The target was acyl carrier protein, a small, acidic helical protein.

Target sequence: MERAEIISQILAILEDVAEVSPEDVNENSVLMDDLDLSSMEILTIVADLEETFGLRIPEKELRNFVTIGDLVDYLAANAG

Starting antibody Fv, heavy chain then light chain: VH: QVQLVESGPGLVQPSQSLSITCTVSGFSLSQYAIHWVRQSPGKGLEWLGVILMVGEVEYNAAFISRLSITKDNSKSQVFFKMNSLQPNDTAVYYCDRYTANPYSEYYWGQGTLVTVSA VL: DVLMTQSPLSLPVSLGDQASISCRSSQTLSRSKGRNRLEWYLQKPGQSPKLLIYKNSNLAYGVPDRFSGSGSGTDFTLKISRVEAEDLGVYYCFQRLKRPYTFGGGTKLEIK

Residues were numbered sequentially along each chain as shown. All structures and outcomes here were computed, not measured, and real binding could differ from what the model predicted.

The site combined helical residues, among them the target's Ala4, Ile7, Glu23, Asp24, Asp34 and Glu41, with loop residues running from Glu19 to Val20 and from Val25 to Asn28. In the starting model, the heavy chain covered Pro22, Glu23 and Asn26 and placed Val54 on Ala4 and Ile7. The light chain faced the acidic groups with basic side chains: Arg96 paired with Asp24, Arg99 with Glu23, Lys33 with Glu41, and Arg35, Arg37 and Lys55 with Asp36. Each round below was compared with the template, meaning the best design up to that point.

## Round 1: heavy-chain M53F and P102K, light-chain S32R

These substitutions, in CDR-H2, CDR-H3 and CDR-L1, were predicted to leave affinity essentially unchanged, and the template was kept. Met53 had packed on the target's Val25 and Asn26; Phe53 also reached Ile7 and Leu11. Arg32 formed a salt bridge with Glu19, which Ser32 had only grazed, while Lys102 made slight contact with Asp34. Heavy-chain Gln31, however, lost its packing and backbone pairing with Glu27, which may have offset the gains.

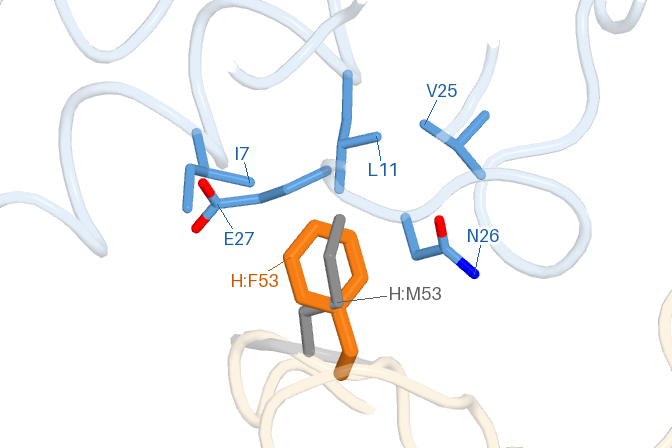
Heavy-chain M53F, with the old side chain in gray, the new one in orange and the target's Ile7, Leu11, Val25, Asn26 and Glu27 in blue. The close-ups each come from a single predicted structure, whose polar contacts are dashed; the discussion ignores those that don't recur across predictions.

## Round 2: heavy-chain A33L, L52V and Y98M

With these changes in the three heavy-chain CDRs, the design was much less likely to bind, by the model, and the template stayed. Ala33 had made a backbone hydrogen bond to the target's Asn26, Leu52 had packed on Pro22 and Glu23, and Tyr98 had packed on Asp24. The model settled on no reliable placement for the variant, so its contacts could not explain the result or separate the three substitutions.

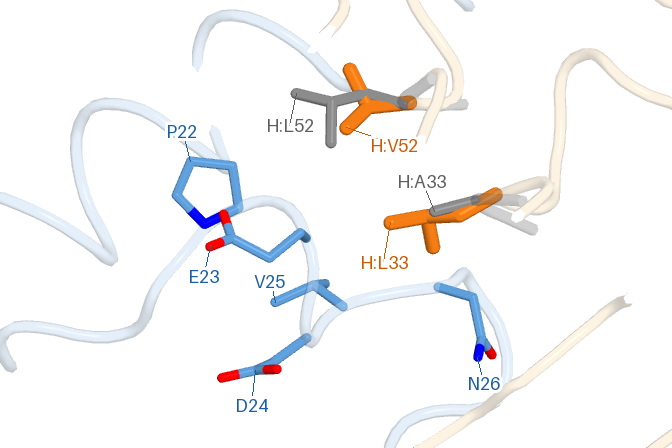
Heavy-chain L52V and A33L, shown with the target's Pro22, Glu23, Asp24, Val25 and Asn26.

## Round 3: heavy-chain A33H, M53S and Y98K

This set was predicted to bind worse than the template, which was retained. His33 gained side-chain hydrogen bonds to the backbone of the target's Pro22 and Val25 and packed on Glu23. Ser53 and Lys98 held no lasting contact, whereas Met53 had packed on Val25 and Asn26 and Tyr98 on Asp24. The loss of nonpolar and aromatic surface at these two positions may have outweighed what His33 added.

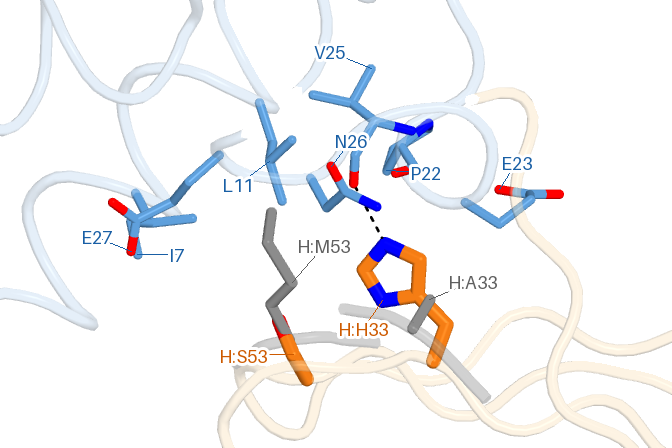
Heavy-chain A33H and M53S, shown with the target's Ile7, Leu11, Pro22, Glu23, Val25, Asn26 and Glu27.

## Round 4: heavy-chain Y32A, light-chain R96E and R99I

Together, these substitutions in CDR-H1 and CDR-L3 were predicted to weaken binding greatly, so the template did not change. Tyr32 had packed on the target's Asn26 and Asn28 and hydrogen-bonded to Asn28; Arg96 and Arg99 had formed salt bridges with Asp24 and Glu23. No dependable pose emerged for the variant. Removing two positive charges from an acidic surface, and adding a negative one, probably contributed.

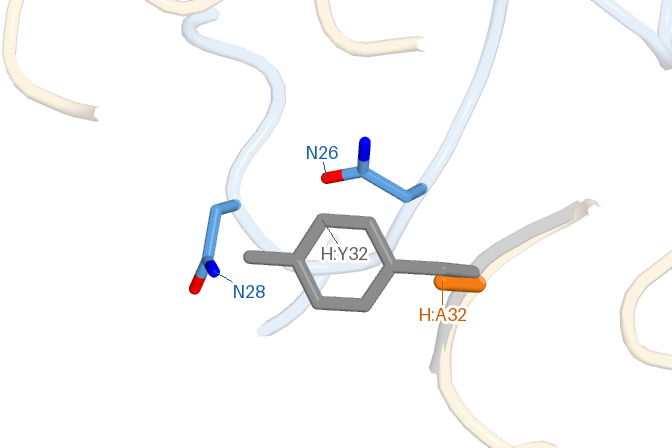
Heavy-chain Y32A, shown with the target's Asn26 and Asn28.

## Round 5: heavy-chain S30R, Y98F and N101Y

This combination of one CDR-H1 and two CDR-H3 substitutions was expected to enhance affinity by a large margin, and it became the template. The pose shifted. Asn101 had touched only the target's Asp34, but Tyr101 packed on Val20, Asp24, Val25, Asp34 and Leu35, with backbone hydrogen bonds to Asp24 and Ser29. Arg30 and Phe98 made no lasting contact. The larger side chain at position 101 plausibly helped, though the three changes were never separated.

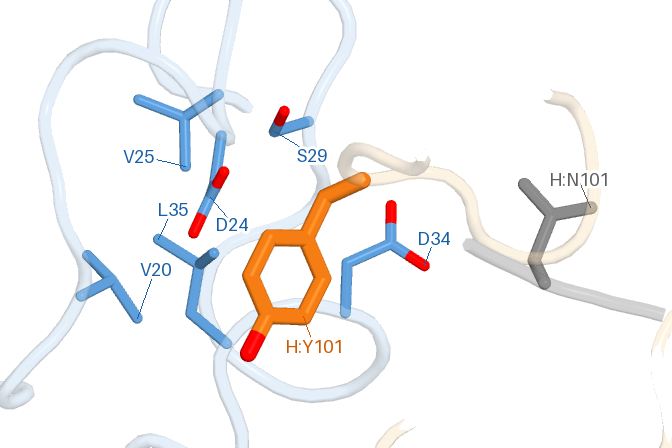
Heavy-chain N101Y, with the old binder laid onto the new pose and the target's Val20, Asp24, Val25, Ser29, Asp34 and Leu35 drawn.

## Round 6: light-chain S32K and R96Y

Made in CDR-L1 and CDR-L3, this pair was predicted to bind far worse, and the template stood. In the shifted pose, Ser32 hydrogen-bonded to the target's Glu19 through both backbone and side chain, and Arg96 kept its salt bridge with Asp24. The variant had no trustworthy pose. Tyrosine's lack of positive charge opposite Asp24 may have been part of the problem.

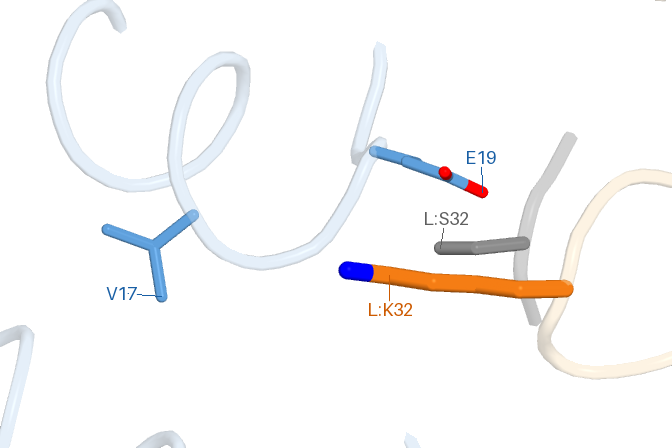
Light-chain S32K, shown with the target's Val17 and Glu19.

## Round 7: light-chain R31L and R99K

The model judged this pair, in CDR-L1 and CDR-L3, less likely to bind, and the template was kept. Leu31 still packed on the target's Glu19, and Lys99 preserved the salt bridge with Glu23. Nearby, however, light-chain Lys33 lost its packing on Ala18 and Glu19 and its backbone hydrogen bond to Glu19. Those losses may explain the decline, despite new heavy-chain contacts from Thr99 and Tyr101.

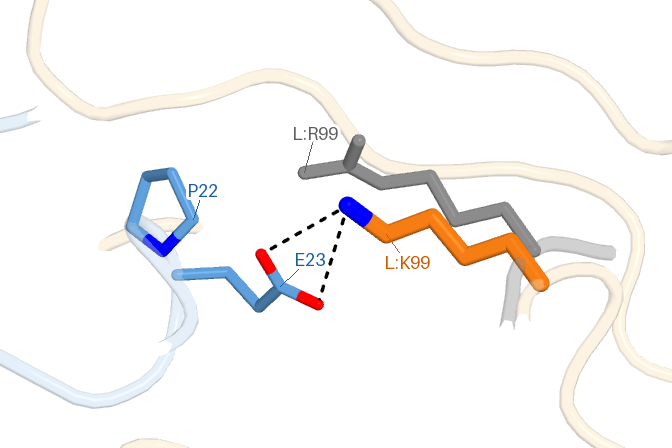
Light-chain R99K, shown with the target's Pro22 and Glu23.

## Round 8: heavy-chain A100T and Y101L, light-chain Y101S

Affinity was expected to fall sharply with these CDR-H3 and CDR-L3 changes, and the template remained. Heavy-chain Leu101 packed only on the target's Ser29 and Asp34, giving up most of Tyr101's contacts, including its backbone hydrogen bonds. Light-chain Ser101 lost both the packing and the hydrogen bond that Tyr101 had made with Glu23, as might be expected of a much smaller side chain.

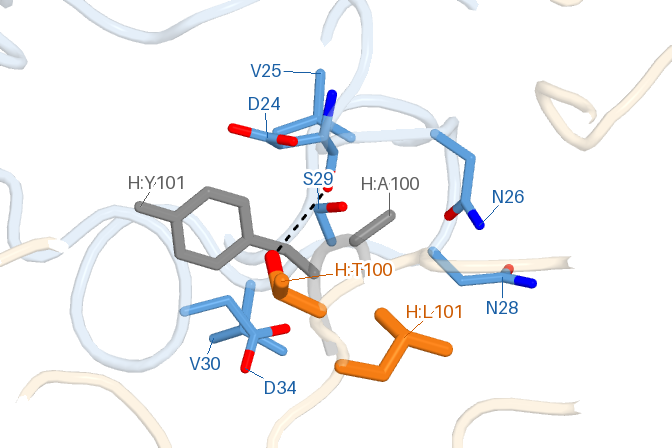
Heavy-chain Y101L and A100T, shown with the target's Asp24, Val25, Asn26, Asn28, Ser29, Val30 and Asp34.

## Round 9: heavy-chain F98N and Y101L, light-chain K33R

Two CDR-H3 substitutions and one in CDR-L1 were together predicted to strengthen binding, and the result became the template. Here heavy-chain Leu101 kept its packing on the target's Val20, Val25 and Asp34 and both backbone hydrogen bonds. Asn98 barely met Glu23. Arg33 retained the salt bridge with Glu41 and hydrogen-bonded to the backbone of Ala18, Leu35 and Asp36, where Lys33 had reached only Asp36. Arginine's greater hydrogen-bonding capacity may have helped.

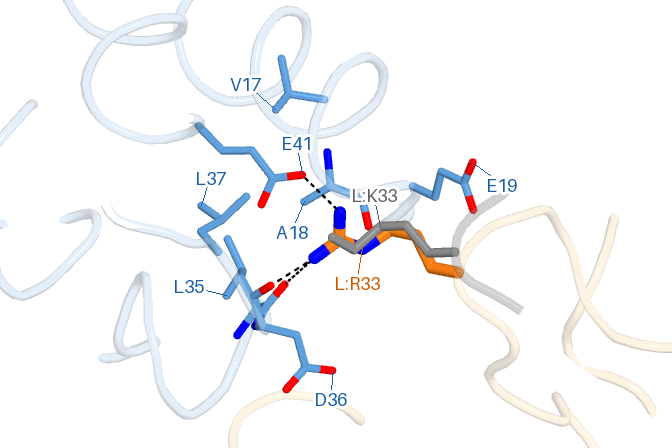
Light-chain K33R, shown with the target's Val17, Ala18, Glu19, Leu35, Asp36, Leu37 and Glu41.

## Round 10: heavy-chain V50K, light-chain R37N and Y101H

With these substitutions in CDR-H2, CDR-L1 and CDR-L3, binding was predicted to be far weaker, and the template was unchanged. Lys50 added a salt bridge with the target's Glu23. Asn37, though, lost the hydrogen bond that Arg37 had made to the backbone of Glu19, and His101 little more than grazed Glu23, where Tyr101 had packed and hydrogen-bonded. One new charge pair apparently did not compensate for the losses.

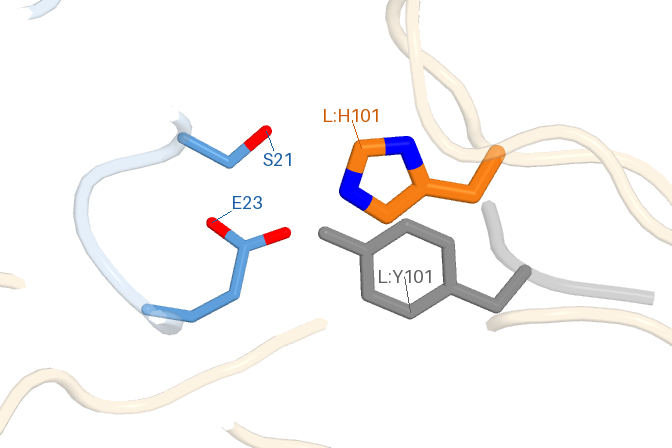
Light-chain Y101H, shown with the target's Ser21 and Glu23.

## Round 11: heavy-chain Q31D and M53F

This CDR-H1 and CDR-H2 pair was predicted to bind worse, leaving the template in place. Gln31 had packed on the target's Glu27 and hydrogen-bonded to its side chain and backbone; Asp31 kept none of this, making only a backbone hydrogen bond to Asn26. Phe53 again spread over more of the surface, touching Ile7, Leu11, Val25, Asn26 and Glu27. Repulsion between Asp31 and nearby Glu27 is a plausible cause.

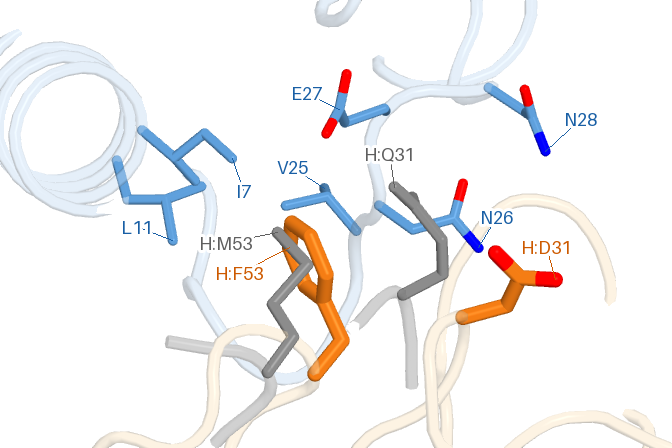
Heavy-chain M53F and Q31D, shown with the target's Ile7, Leu11, Val25, Asn26, Glu27 and Asn28.

## Round 12: heavy-chain P102Q, light-chain R99L

These CDR-H3 and CDR-L3 substitutions were expected to reduce affinity severely, and the template was not replaced. Pro102 had packed on the target's Ser29 and Asp34, while Arg99 had formed a salt bridge with Glu23. The variant's pose was too uncertain to interpret, although an uncharged leucine could not have maintained that salt bridge.

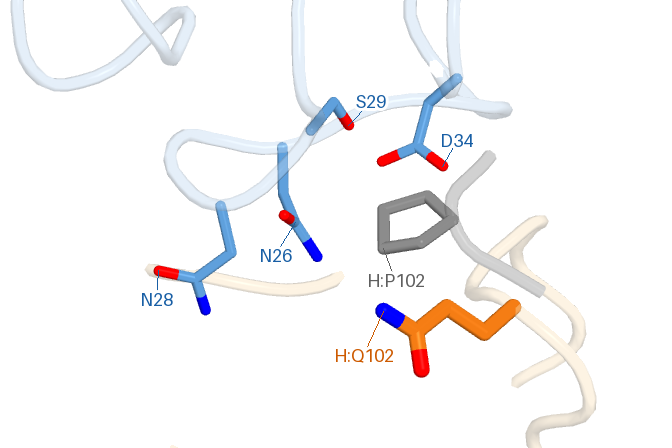
Heavy-chain P102Q, with the variant laid onto the earlier design's pose and the target's Asn26, Asn28, Ser29 and Asp34 drawn.

## Round 13: heavy-chain A100G, light-chain S32P and R35K

The model predicted much weaker binding for this CDR-H3 and CDR-L1 set, so the template held. Gly100 lost the backbone pairing with the target's Asp24, and Pro32 lost both hydrogen bonds to Glu19. Lys35 only skimmed Asp36, whereas Arg35 had formed a salt bridge there and bonded to the backbone of Ala18 and Leu35. The combined loss of polar contacts probably mattered, but no single change could be blamed.

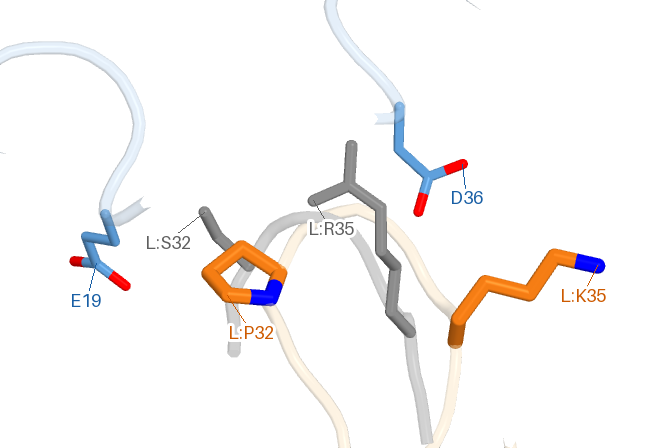
Light-chain R35K and S32P, with the old binder laid onto the new pose and the target's Glu19 and Asp36 drawn.

## Round 14: heavy-chain T99W, light-chain R37K and Y101F

Placed in CDR-H3, CDR-L1 and CDR-L3, these substitutions were predicted to bind far worse, and the template persisted. Trp99 still packed on the target's Asp24 and gained a backbone hydrogen bond to Asn26, and Lys37 formed a salt bridge with Asp24. Phe101 packed on Glu23 but, lacking tyrosine's hydroxyl, lost the hydrogen bond. Light-chain Ser32 and Arg33 also lost backbone hydrogen bonds to Glu19.

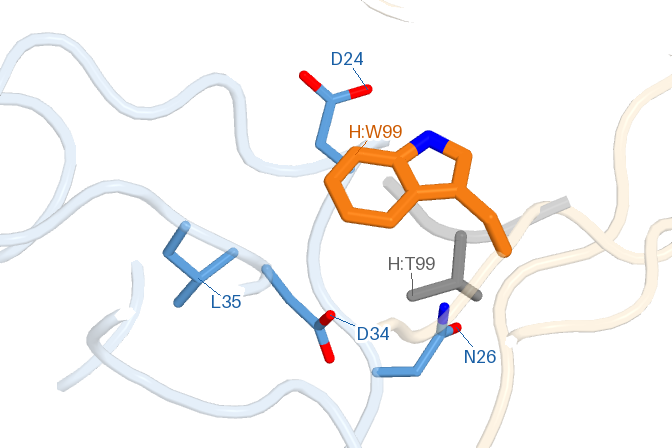
Heavy-chain T99W, with the old binder laid onto the new pose and the target's Asp24, Asn26, Asp34 and Leu35 drawn.

## Round 15: heavy-chain N98L and P102K

This CDR-H3 pair was more likely to bind, by the model, and became the template. Lys102 packed on the target's Asp34 and formed a salt bridge with it, replacing Pro102's packing on Ser29 and Asp34. Leu98 made only slight contact with Glu23 and Asp24. The backbone link to Asp24 passed from Leu101 to Ala100. The new charge pair may account for the gain, though N98L was not tested separately.

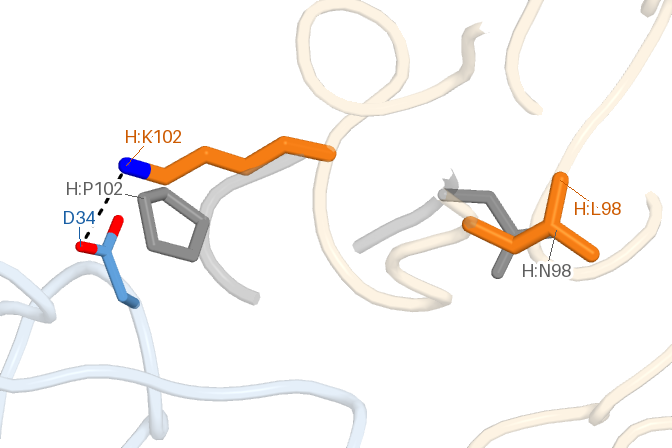
Heavy-chain P102K and N98L, with the old binder laid onto the new pose and the target's Asp34 drawn.

## Round 16: heavy-chain A33M and A100S, light-chain Y101N

Substitutions in CDR-H1, CDR-H3 and CDR-L3 were predicted to weaken binding greatly, and the template was kept. Ala33 had packed on the target's Glu23, Ala100 had made a backbone hydrogen bond to Asp24, and Tyr101 had both packed on and hydrogen-bonded to Glu23. With no credible pose for the variant, the cause remained open.

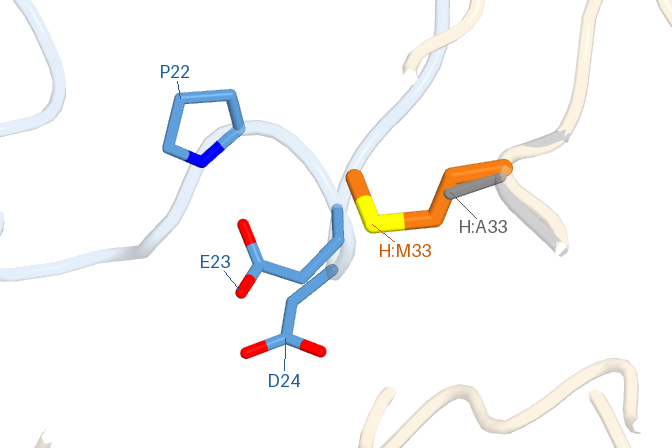
Heavy-chain A33M, with the variant laid onto the earlier design's pose and the target's Pro22, Glu23 and Asp24 drawn.

## Round 17: heavy-chain A100G, light-chain R96T and Y101I

For this CDR-H3 and CDR-L3 combination, affinity was expected to drop steeply, and the template was unaltered. Thr96 and Ile101 had no lasting contact with the target, ending the salt bridge with Asp24 and the packing and hydrogen bond at Glu23. Gly100 hardly met Asp24. New hydrogen bonds from heavy-chain Thr99 to Glu23 and Asp24 evidently did not make up for losing charged and aromatic side chains.

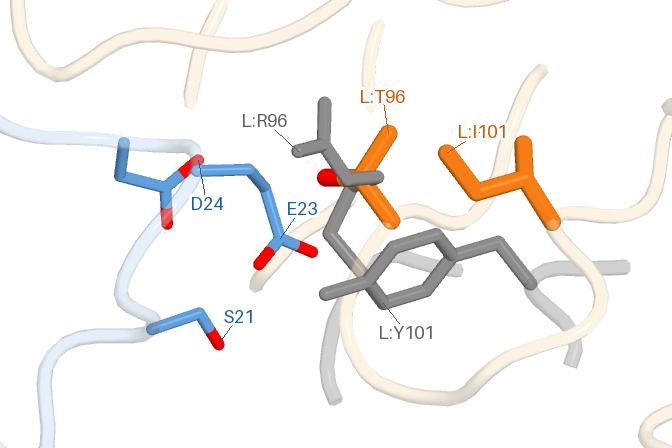
Light-chain Y101I and R96T, shown with the target's Ser21, Glu23 and Asp24.

## Final design and what the target favored

The best design was the one from round 15, predicted to bind far better than the start. It carried heavy-chain S30R, Y98L, N101L and P102K and light-chain K33R.

Final antibody Fv, heavy chain then light chain: VH: QVQLVESGPGLVQPSQSLSITCTVSGFSLRQYAIHWVRQSPGKGLEWLGVILMVGEVEYNAAFISRLSITKDNSKSQVFFKMNSLQPNDTAVYYCDRLTALKYSEYYWGQGTLVTVSA VL: DVLMTQSPLSLPVSLGDQASISCRSSQTLSRSRGRNRLEWYLQKPGQSPKLLIYKNSNLAYGVPDRFSGSGSGTDFTLKISRVEAEDLGVYYCFQRLKRPYTFGGGTKLEIK

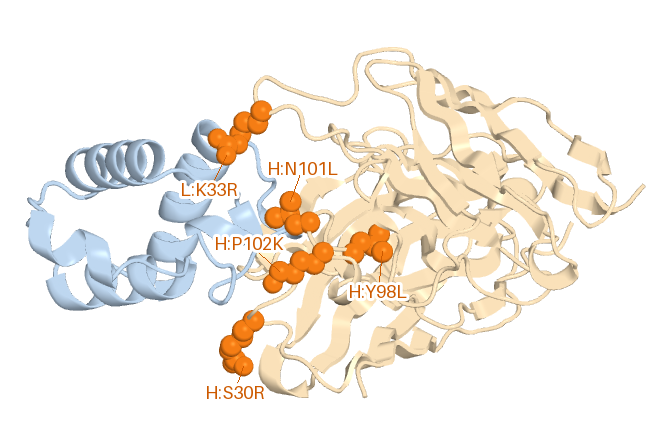
The whole final complex, with the target in pale blue, the binder in pale orange and the side chains that differ from the start as orange spheres.

The predictions favored a binder that met this acidic surface with well-placed positive charge. Light-chain Arg96 and Arg99 faced the target's Asp24 and Glu23, and every round that replaced either did worse, even when Lys99 kept its salt bridge. Arg35 and Arg37 also appeared best left as arginine, while arginine at position 33 accompanied a gain. Light-chain Tyr101 seemed to need both its ring and its hydroxyl: serine, histidine, phenylalanine, asparagine and isoleucine all appeared in much weaker designs.

On the heavy chain, position 101 favored a side chain larger than asparagine, with tyrosine and then leucine appearing in improved designs, although leucine also featured in a poor one. Lysine at 102 suited Asp34 in the later pose but had brought no net gain in the first. Small alanines at 33 and 100 were best left alone, as was Gln31 beside Glu27, where a negative charge is best avoided. Met53 gained nothing from phenylalanine's extra contacts. Position 98 made little contact in the improved designs, so its preference remained unclear. Because every round combined substitutions, these are predicted tendencies, not isolated effects.